Researcher: An isoleucine on a short helix near the target's end sits at the heart of this site. The target is an RCK C-terminal domain-containing protein from Methanocorpusculaceae: MDIQQDGPRPLSHITVTDEVIAYMDKRGGDFRISTSCSGPTLMPIKITPVKPSDIPIKAGDHLIYISRYQVQWISEINMRLVPRILYTENDDL

The starting minibinder has 92 residues: LHFYKGESEEFFRRLRRFMKEQGISYSKFEAIDRNFVTASPSDALRDLAFLKRELLKLAGASSGNARDLFREFVIVTHAFYNSVRDIYFGNN

Modelled complex:
Amino acid sequence: MDIQQDGPRPLSHITVTDEVIAYMDKRGGDFRISTSCSGPTLMPIKITPVKPSDIPIKAGDHLIYISRYQVQWISEINMRLVPRILYTENDDL
Amino acid sequence: LHFYKGESEEFFRRLRRFMKEQGISYSKFEAIDRNFVTASPSDALRDLAFLKRELLKLAGASSGNARDLFREFVIVTHAFYNSVRDIYFGNN
Repeated sequence: MDIQQDGPRPLSHITVTDEVIAYMDKRGGDFRISTSCSGPTLMPIKITPVKPSDIPIKAGDHLIYISRYQVQWISEINMRLVPRILYTENDDL
Repeated sequence: LHFYKGESEEFFRRLRRFMKEQGISYSKFEAIDRNFVTASPSDALRDLAFLKRELLKLAGASSGNARDLFREFVIVTHAFYNSVRDIYFGNN
């Protein structure tokens, strides 16, 4: 009977880009991967609360939480996952 | 809801600006925007539900990039709704 031997979060499975780390540094706090009809989205945990099934991923000085049901579908956390309305300044929408 | 002040103020500022760029009146949202930080949790849920419905209408009436951005506003509005519900009406 096979069991998941490498645990819930193999770190080498998911990469976080430097651009996302810089964005999180600017915004502060920790984040969560949420699901939308357009795919996964990276949200502050103050907006999208952590759930019991979530796995933490270290990204610089921050944590990114992701559902254990989603972790196998995501290989890279990059700025495409960040809604533009959350990171553009007043000038760029 | 002072807990959300920084996040909500930025959200409404960006929404107002985007609607201005689209030539769409922000008047339906003015009271919600102005009152959100001081609103009760119940009033905030009602207002966020209304906001989500109106943003879905705007997305449906739009195309291309504008539709995509209205859909992003819907996603974040719904995230605020769930957060208020979980923190103030859930066992958080």

How do they meet?

Modeller: Every structure and outcome here is computed, so each is plausible but unmeasured. That isoleucine, I85, lies against the binder's F11 on helix 1 and F73 and V76 on helix 4. Both helices also reach the target loop around I47. Each round alters the template, meaning the best design so far, and only improvements carry forward.

Researcher: Does R14K, on helix 1, make a stronger binder or a weaker one?

Modeller: A stronger one, by prediction, so it becomes the template. Arginine hydrogen-bonds to target T88 and the I85 backbone. Lysine bonds to both backbones and adds contact with target N90, while binder L69 gains target L93. The slimmer side chain may fit this tail better.

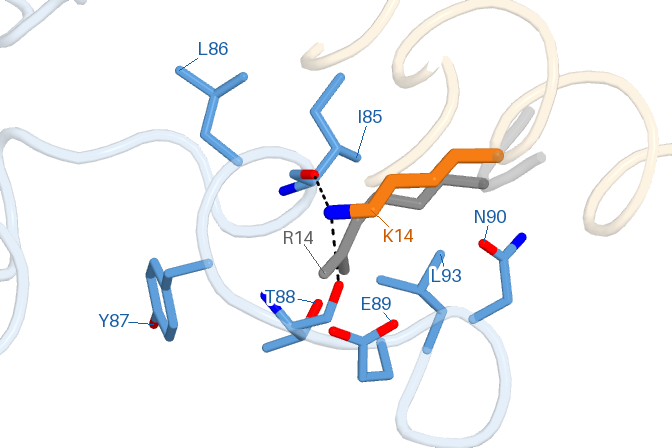
R14K beside target I85, T88 and N90, with the old side chain gray, the new one orange and target residues blue. Each close-up shows one of several predicted models, with close polar atoms joined by dashes; a bond that most other predictions lack is treated as absent in the text.

Researcher: Does F11W make the binder stick better?

Modeller: No, predicted binding is far worse. Phenylalanine rests against target I85, whereas tryptophan only grazes it, and binder E7 loses target P44. The double ring is probably too bulky here.

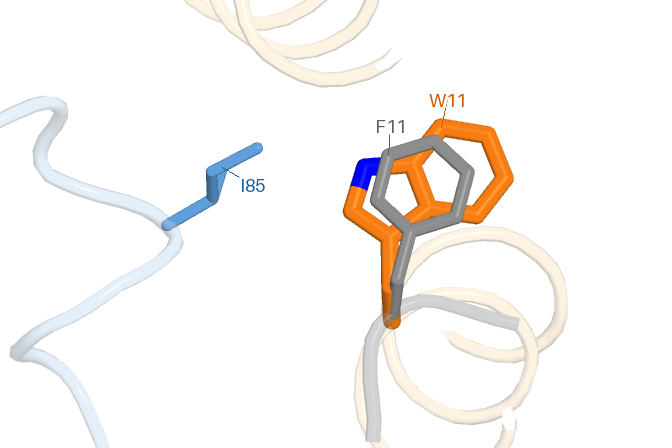
F11W beside target I85.

Researcher: Does E21K, further along helix 1, make the association less stable?

Modeller: No, the modelled association becomes more stable, and the replacement stays. Glutamate merely brushes target N90, but lysine hydrogen-bonds to the backbone of target D91 and L93. Binder K14 also reaches L93. A positive hydrogen-bond donor plausibly suits this acidic tail.

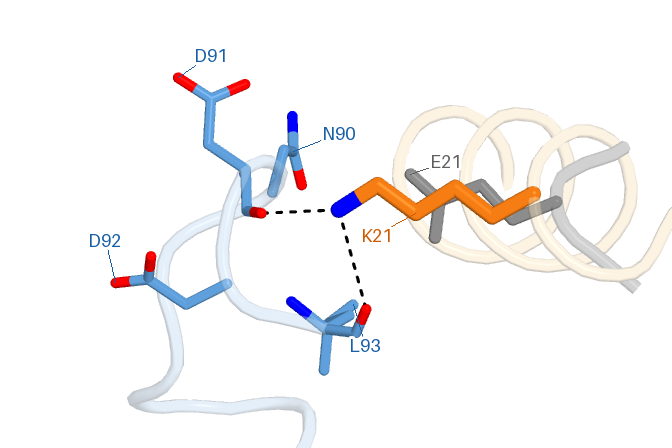
E21K beside target N90, D91, D92 and L93.

Researcher: With E72K and I87Q, both on helix 4, is binding tightened or loosened?

Modeller: Loosened, by the look of the prediction. K72 touches target P83 and I85 but lacks glutamate's hydrogen bond to the R84 backbone. Q87 gives up isoleucine's contact with target P49, and binder E7 switches its salt bridge from target R27 to K46. This round cannot separate the two replacements.

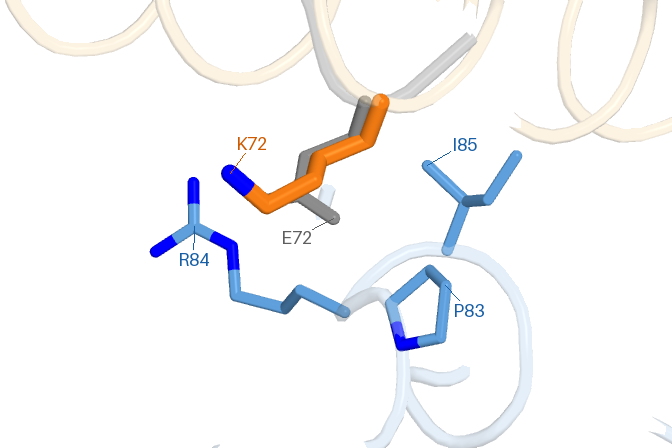
E72K beside target P83, R84 and I85.

Researcher: Is H78E, on the same helix, worse at binding than the template?

Modeller: No, it is predicted to be better, and it is kept. Histidine has no lasting contact, while glutamate skims target S36 and C37. Binder Y4 and A79 gain target I47 and M43 respectively, so the benefit may be indirect.

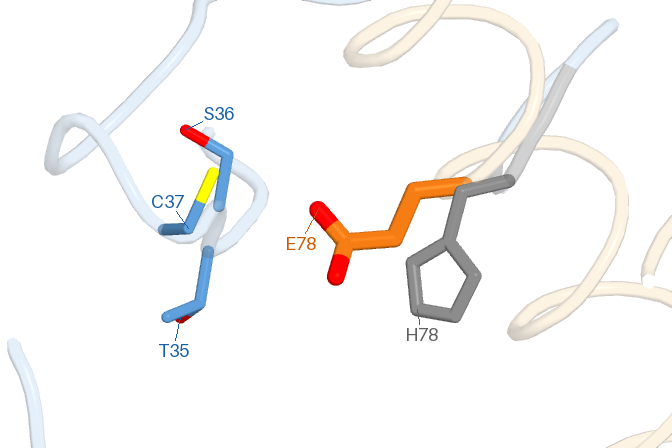
H78E beside target T35, S36 and C37.

Researcher: What would you expect from K14Y with S83D?

Modeller: Expect much weaker binding. In the template, K14 bonds to the target backbone at I85 and T88, and S83, on helix 4, does so at I47. The variant cannot be placed reliably, so its contacts are unknown and neither replacement can take the blame alone.

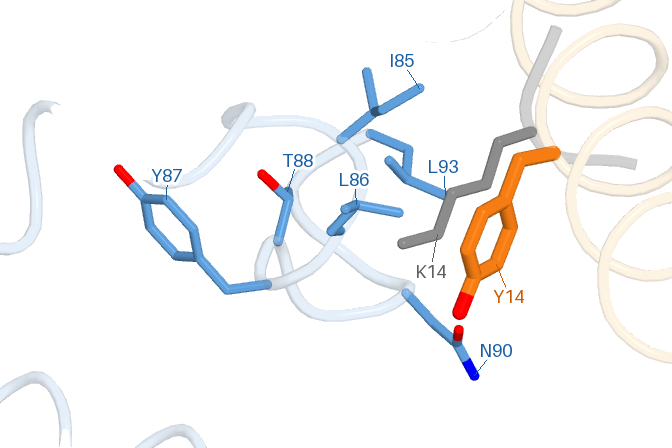
K14Y with target I85, T88, N90 and L93.

Researcher: Which describes R17N on helix 1, stronger or weaker?

Modeller: Neither; computed binding is equivalent. Arginine's salt bridge to target D91 gives way to a hydrogen bond with the backbone of target N90, and binder K14 stops leaning on N90. The exchange may roughly balance, and R17 stays.

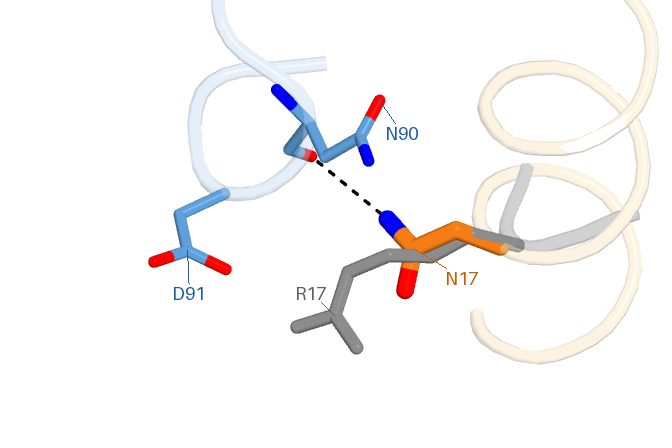
R17N beside target N90 and D91.

Researcher: Does E72F help the binder stick?

Modeller: No, predicted binding stays roughly where it was. Phenylalanine keeps target P83 and R84 and adds I85, perhaps offsetting the lost backbone hydrogen bond. Binder K14 also comes near the similarly charged target R27.

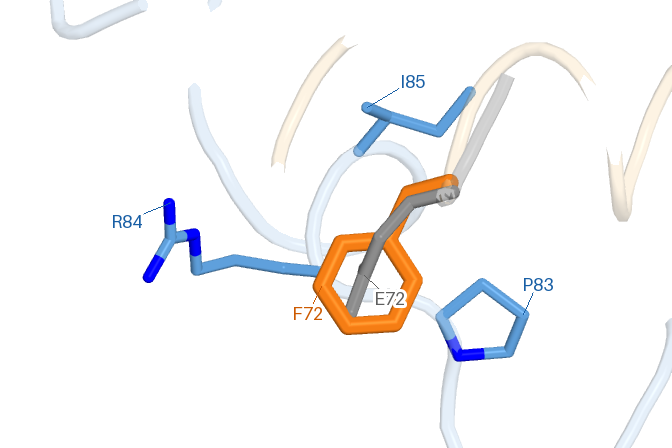
E72F beside target P83, R84 and I85.

Researcher: Does S83I destabilize the association?

Modeller: Yes, the modelled association is far less stable. Isoleucine lies against target I47 and P49, but its side chain cannot make serine's bond to the I47 backbone. Binder F3 and Y4 also lose hold of that loop, though E7 and E72 gain contacts. A small hydroxyl seems to suit this spot.

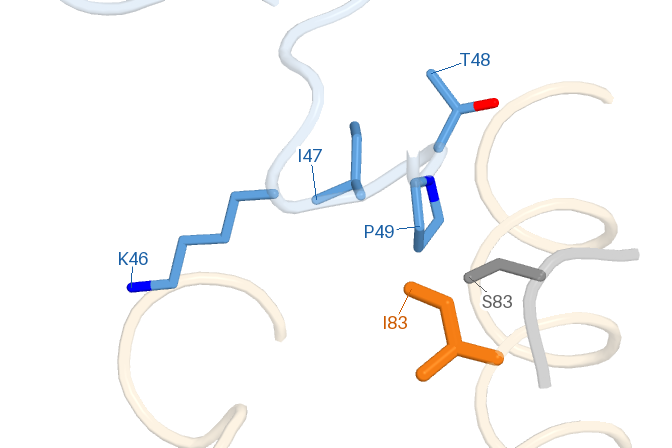
S83I beside target K46, I47 and P49.

Researcher: Does I87R tighten binding or loosen it?

Modeller: Seemingly neither, in the prediction. Arginine drops isoleucine's contact with target P49, and binder A79 loses target M43. The P49 contact looks dispensable, which hints, without proof, that E72K drove the earlier paired loss.

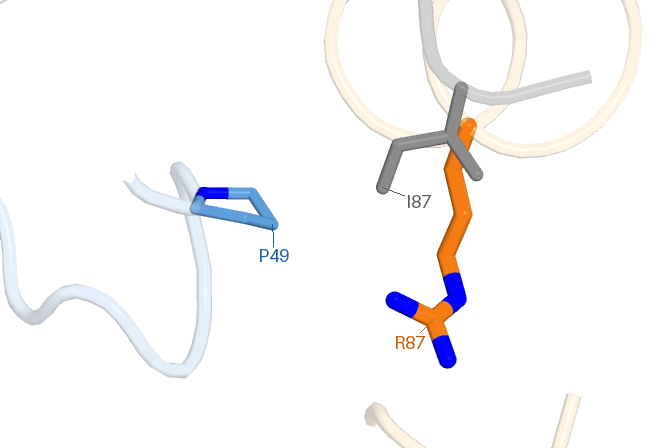
I87R beside target P49.

Researcher: Is K21R worse at binding than the template?

Modeller: No, it is computed to be equivalent. Arginine bonds to the backbone of target D91 and L93 just as lysine does, so either long, positive side chain appears to serve.

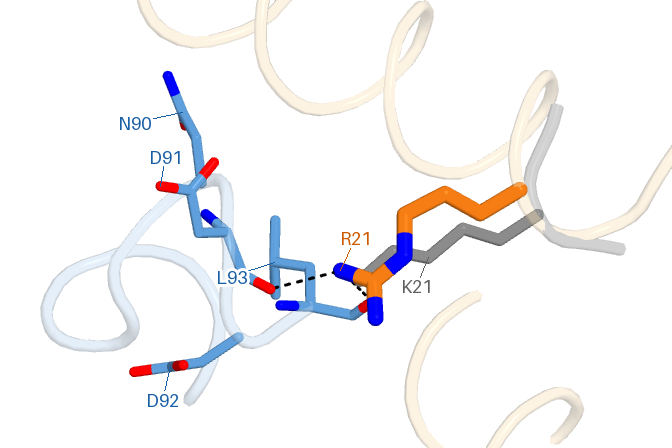
K21R beside target D91 and L93.

Researcher: What should I expect from F3M, in the opening loop, with F11Y?

Modeller: Expect roughly unchanged binding. Methionine loses phenylalanine's contacts with target K46 and P49, and some other packing goes too. Tyrosine still rests on target I85, suggesting that a single ring fits where tryptophan does not.

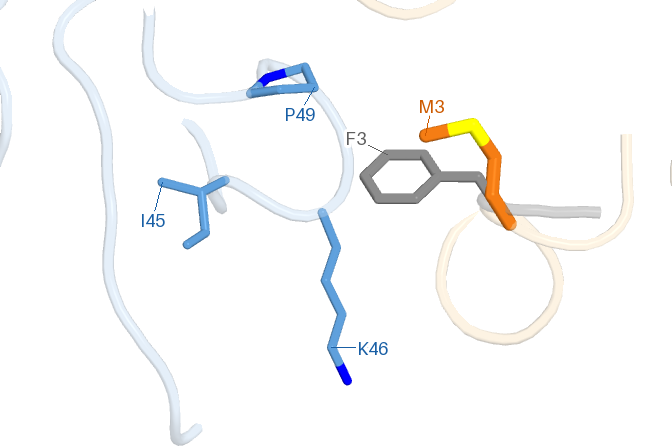
F3M beside target I45, K46 and P49.

Researcher: Is the variant with F3Q and N92A stronger or weaker?

Modeller: Neither, as modelled. Glutamine loses target P49 and only brushes K46. At the binder's other end, alanine sheds asparagine's faint contacts with target K51 and P52. Both positions seem to contribute little.

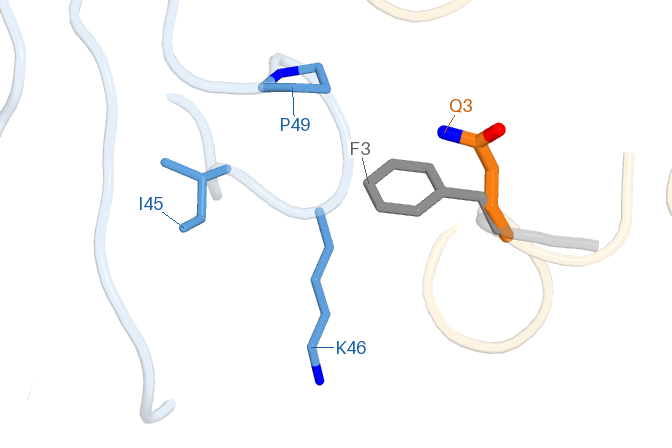
F3Q beside target I45, K46 and P49.

Researcher: Does E10V, on helix 1, improve the grip?

Modeller: No, predicted binding holds about level. Neither this template's glutamate nor the valine contacts the target consistently. Binder K21 loses its bond to target D91 at no evident cost.

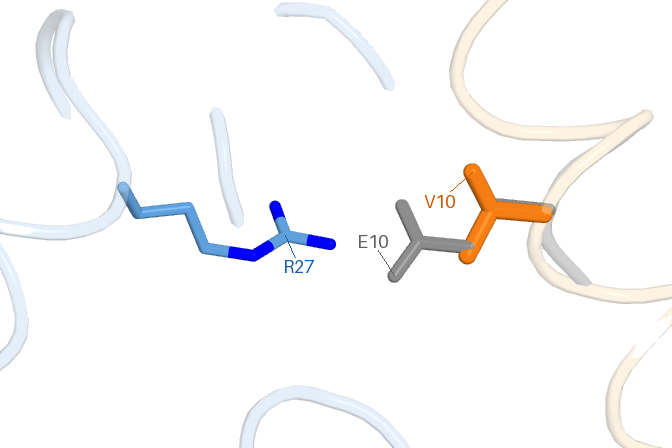
E10V with target R27.

Researcher: Is the complex less stable with F80I on helix 4?

Modeller: Yes, computed stability falls. Phenylalanine sits against target I47, which isoleucine scarcely reaches, and binder Y4 and E7 lose contacts nearby. The shorter, branched side chain may support this patch poorly.

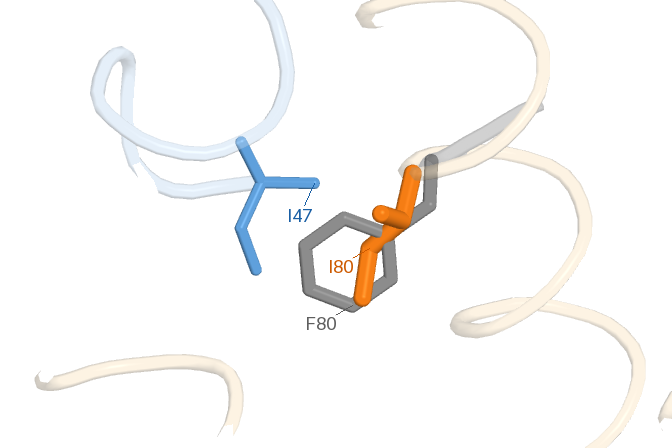
F80I beside target I47.

Researcher: With Y4L and E72D together, is binding tightened or loosened?

Modeller: Tightened, the prediction suggests, and both enter the template. Leucine keeps tyrosine's contact with target I47. Aspartate keeps target P83 and the R84 backbone bond while adding I85. Binder F3 and E7 lose some packing. The smaller side chains may seat more snugly, but neither earns the credit alone.

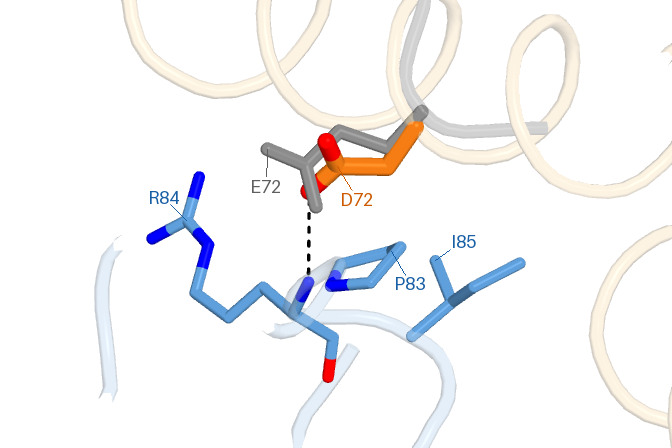
E72D beside target P83, R84 and I85.

Researcher: What would you expect from E10T?

Modeller: Expect far weaker binding. In this template E10 forms a salt bridge with target R27. With threonine, the binder docks differently and that position grazes target I47 and P49. Valine is tolerated on the earlier template, so losing the charge may not explain the drop.

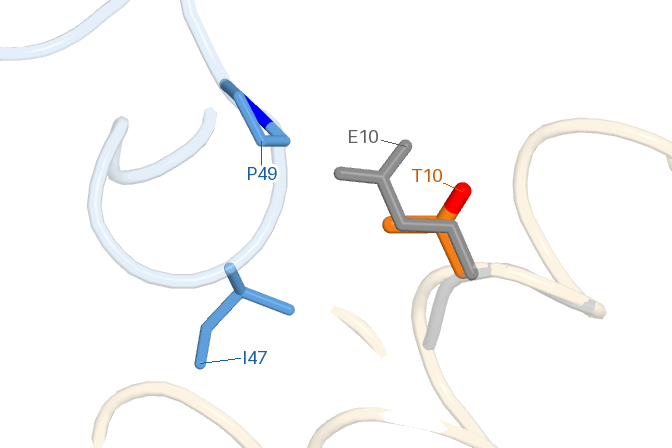
E10T near target I47 and P49, with the old binder laid onto the new pose.

Researcher: Do I75D and F80M, both on helix 4, give a stronger binder or a weaker one?

Modeller: Neither; predicted binding is equivalent. Aspartate turns isoleucine's glancing contacts into a hydrogen bond with target S36 and packing against T41, and binder R71 bonds to target S38. Methionine has little of phenylalanine's contact with target I47, and binder E10 loses its salt bridge. Gains and losses may cancel.

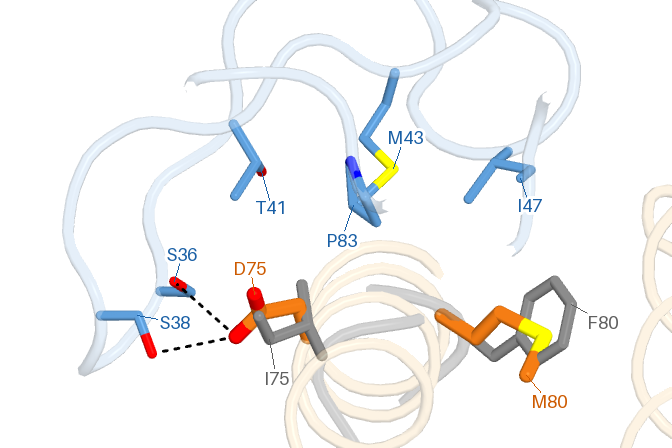
I75D and F80M beside target S36, S38, T41 and I47.

Researcher: Which design is best overall?

Modeller: The one carrying Y4L, R14K, E21K, E72D and H78E. It is predicted to bind far better than the start, with a confidently modelled interface: LHFLKGESEEFFRKLRRFMKKQGISYSKFEAIDRNFVTASPSDALRDLAFLKRELLKLAGASSGNARDLFRDFVIVTEAFYNSVRDIYFGNN

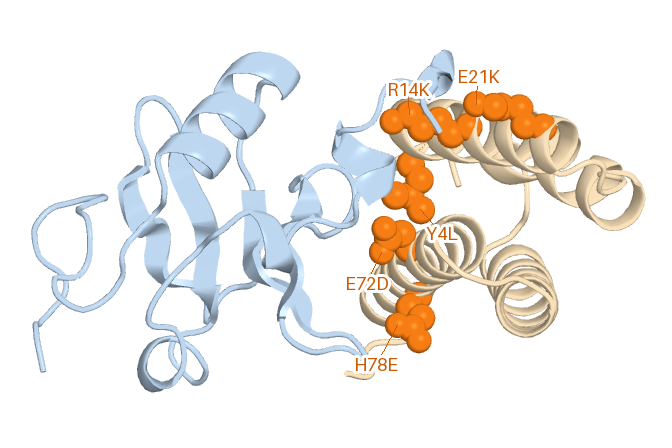
The whole final complex, with the target pale blue, the binder pale orange and side chains that differ from the start as orange spheres.

Researcher: What does this target want from a binder?

Modeller: The predictions favor hydrophobic cover for two target isoleucines: binder F11, F73 and V76 over I85, and binder L4 and F80 over I47. Along the target's acidic tail, they favor positive hydrogen-bond donors, with lysine at binder position 14 and lysine or arginine at 21.

They also favor serine at binder position 83, bonding to the target's I47 backbone. An acid at 72 bonds to the R84 backbone, although phenylalanine does about as well as glutamate. Glutamate helps at 78 for unclear reasons, and binder E7 and E10 pair with target R27.

Binder positions 3, 17, 87 and 92 tolerate some change. The predictions argue against tryptophan at 11, isoleucine at 80 or 83, threonine at 10, and the pairs K14Y with S83D and E72K with I87Q.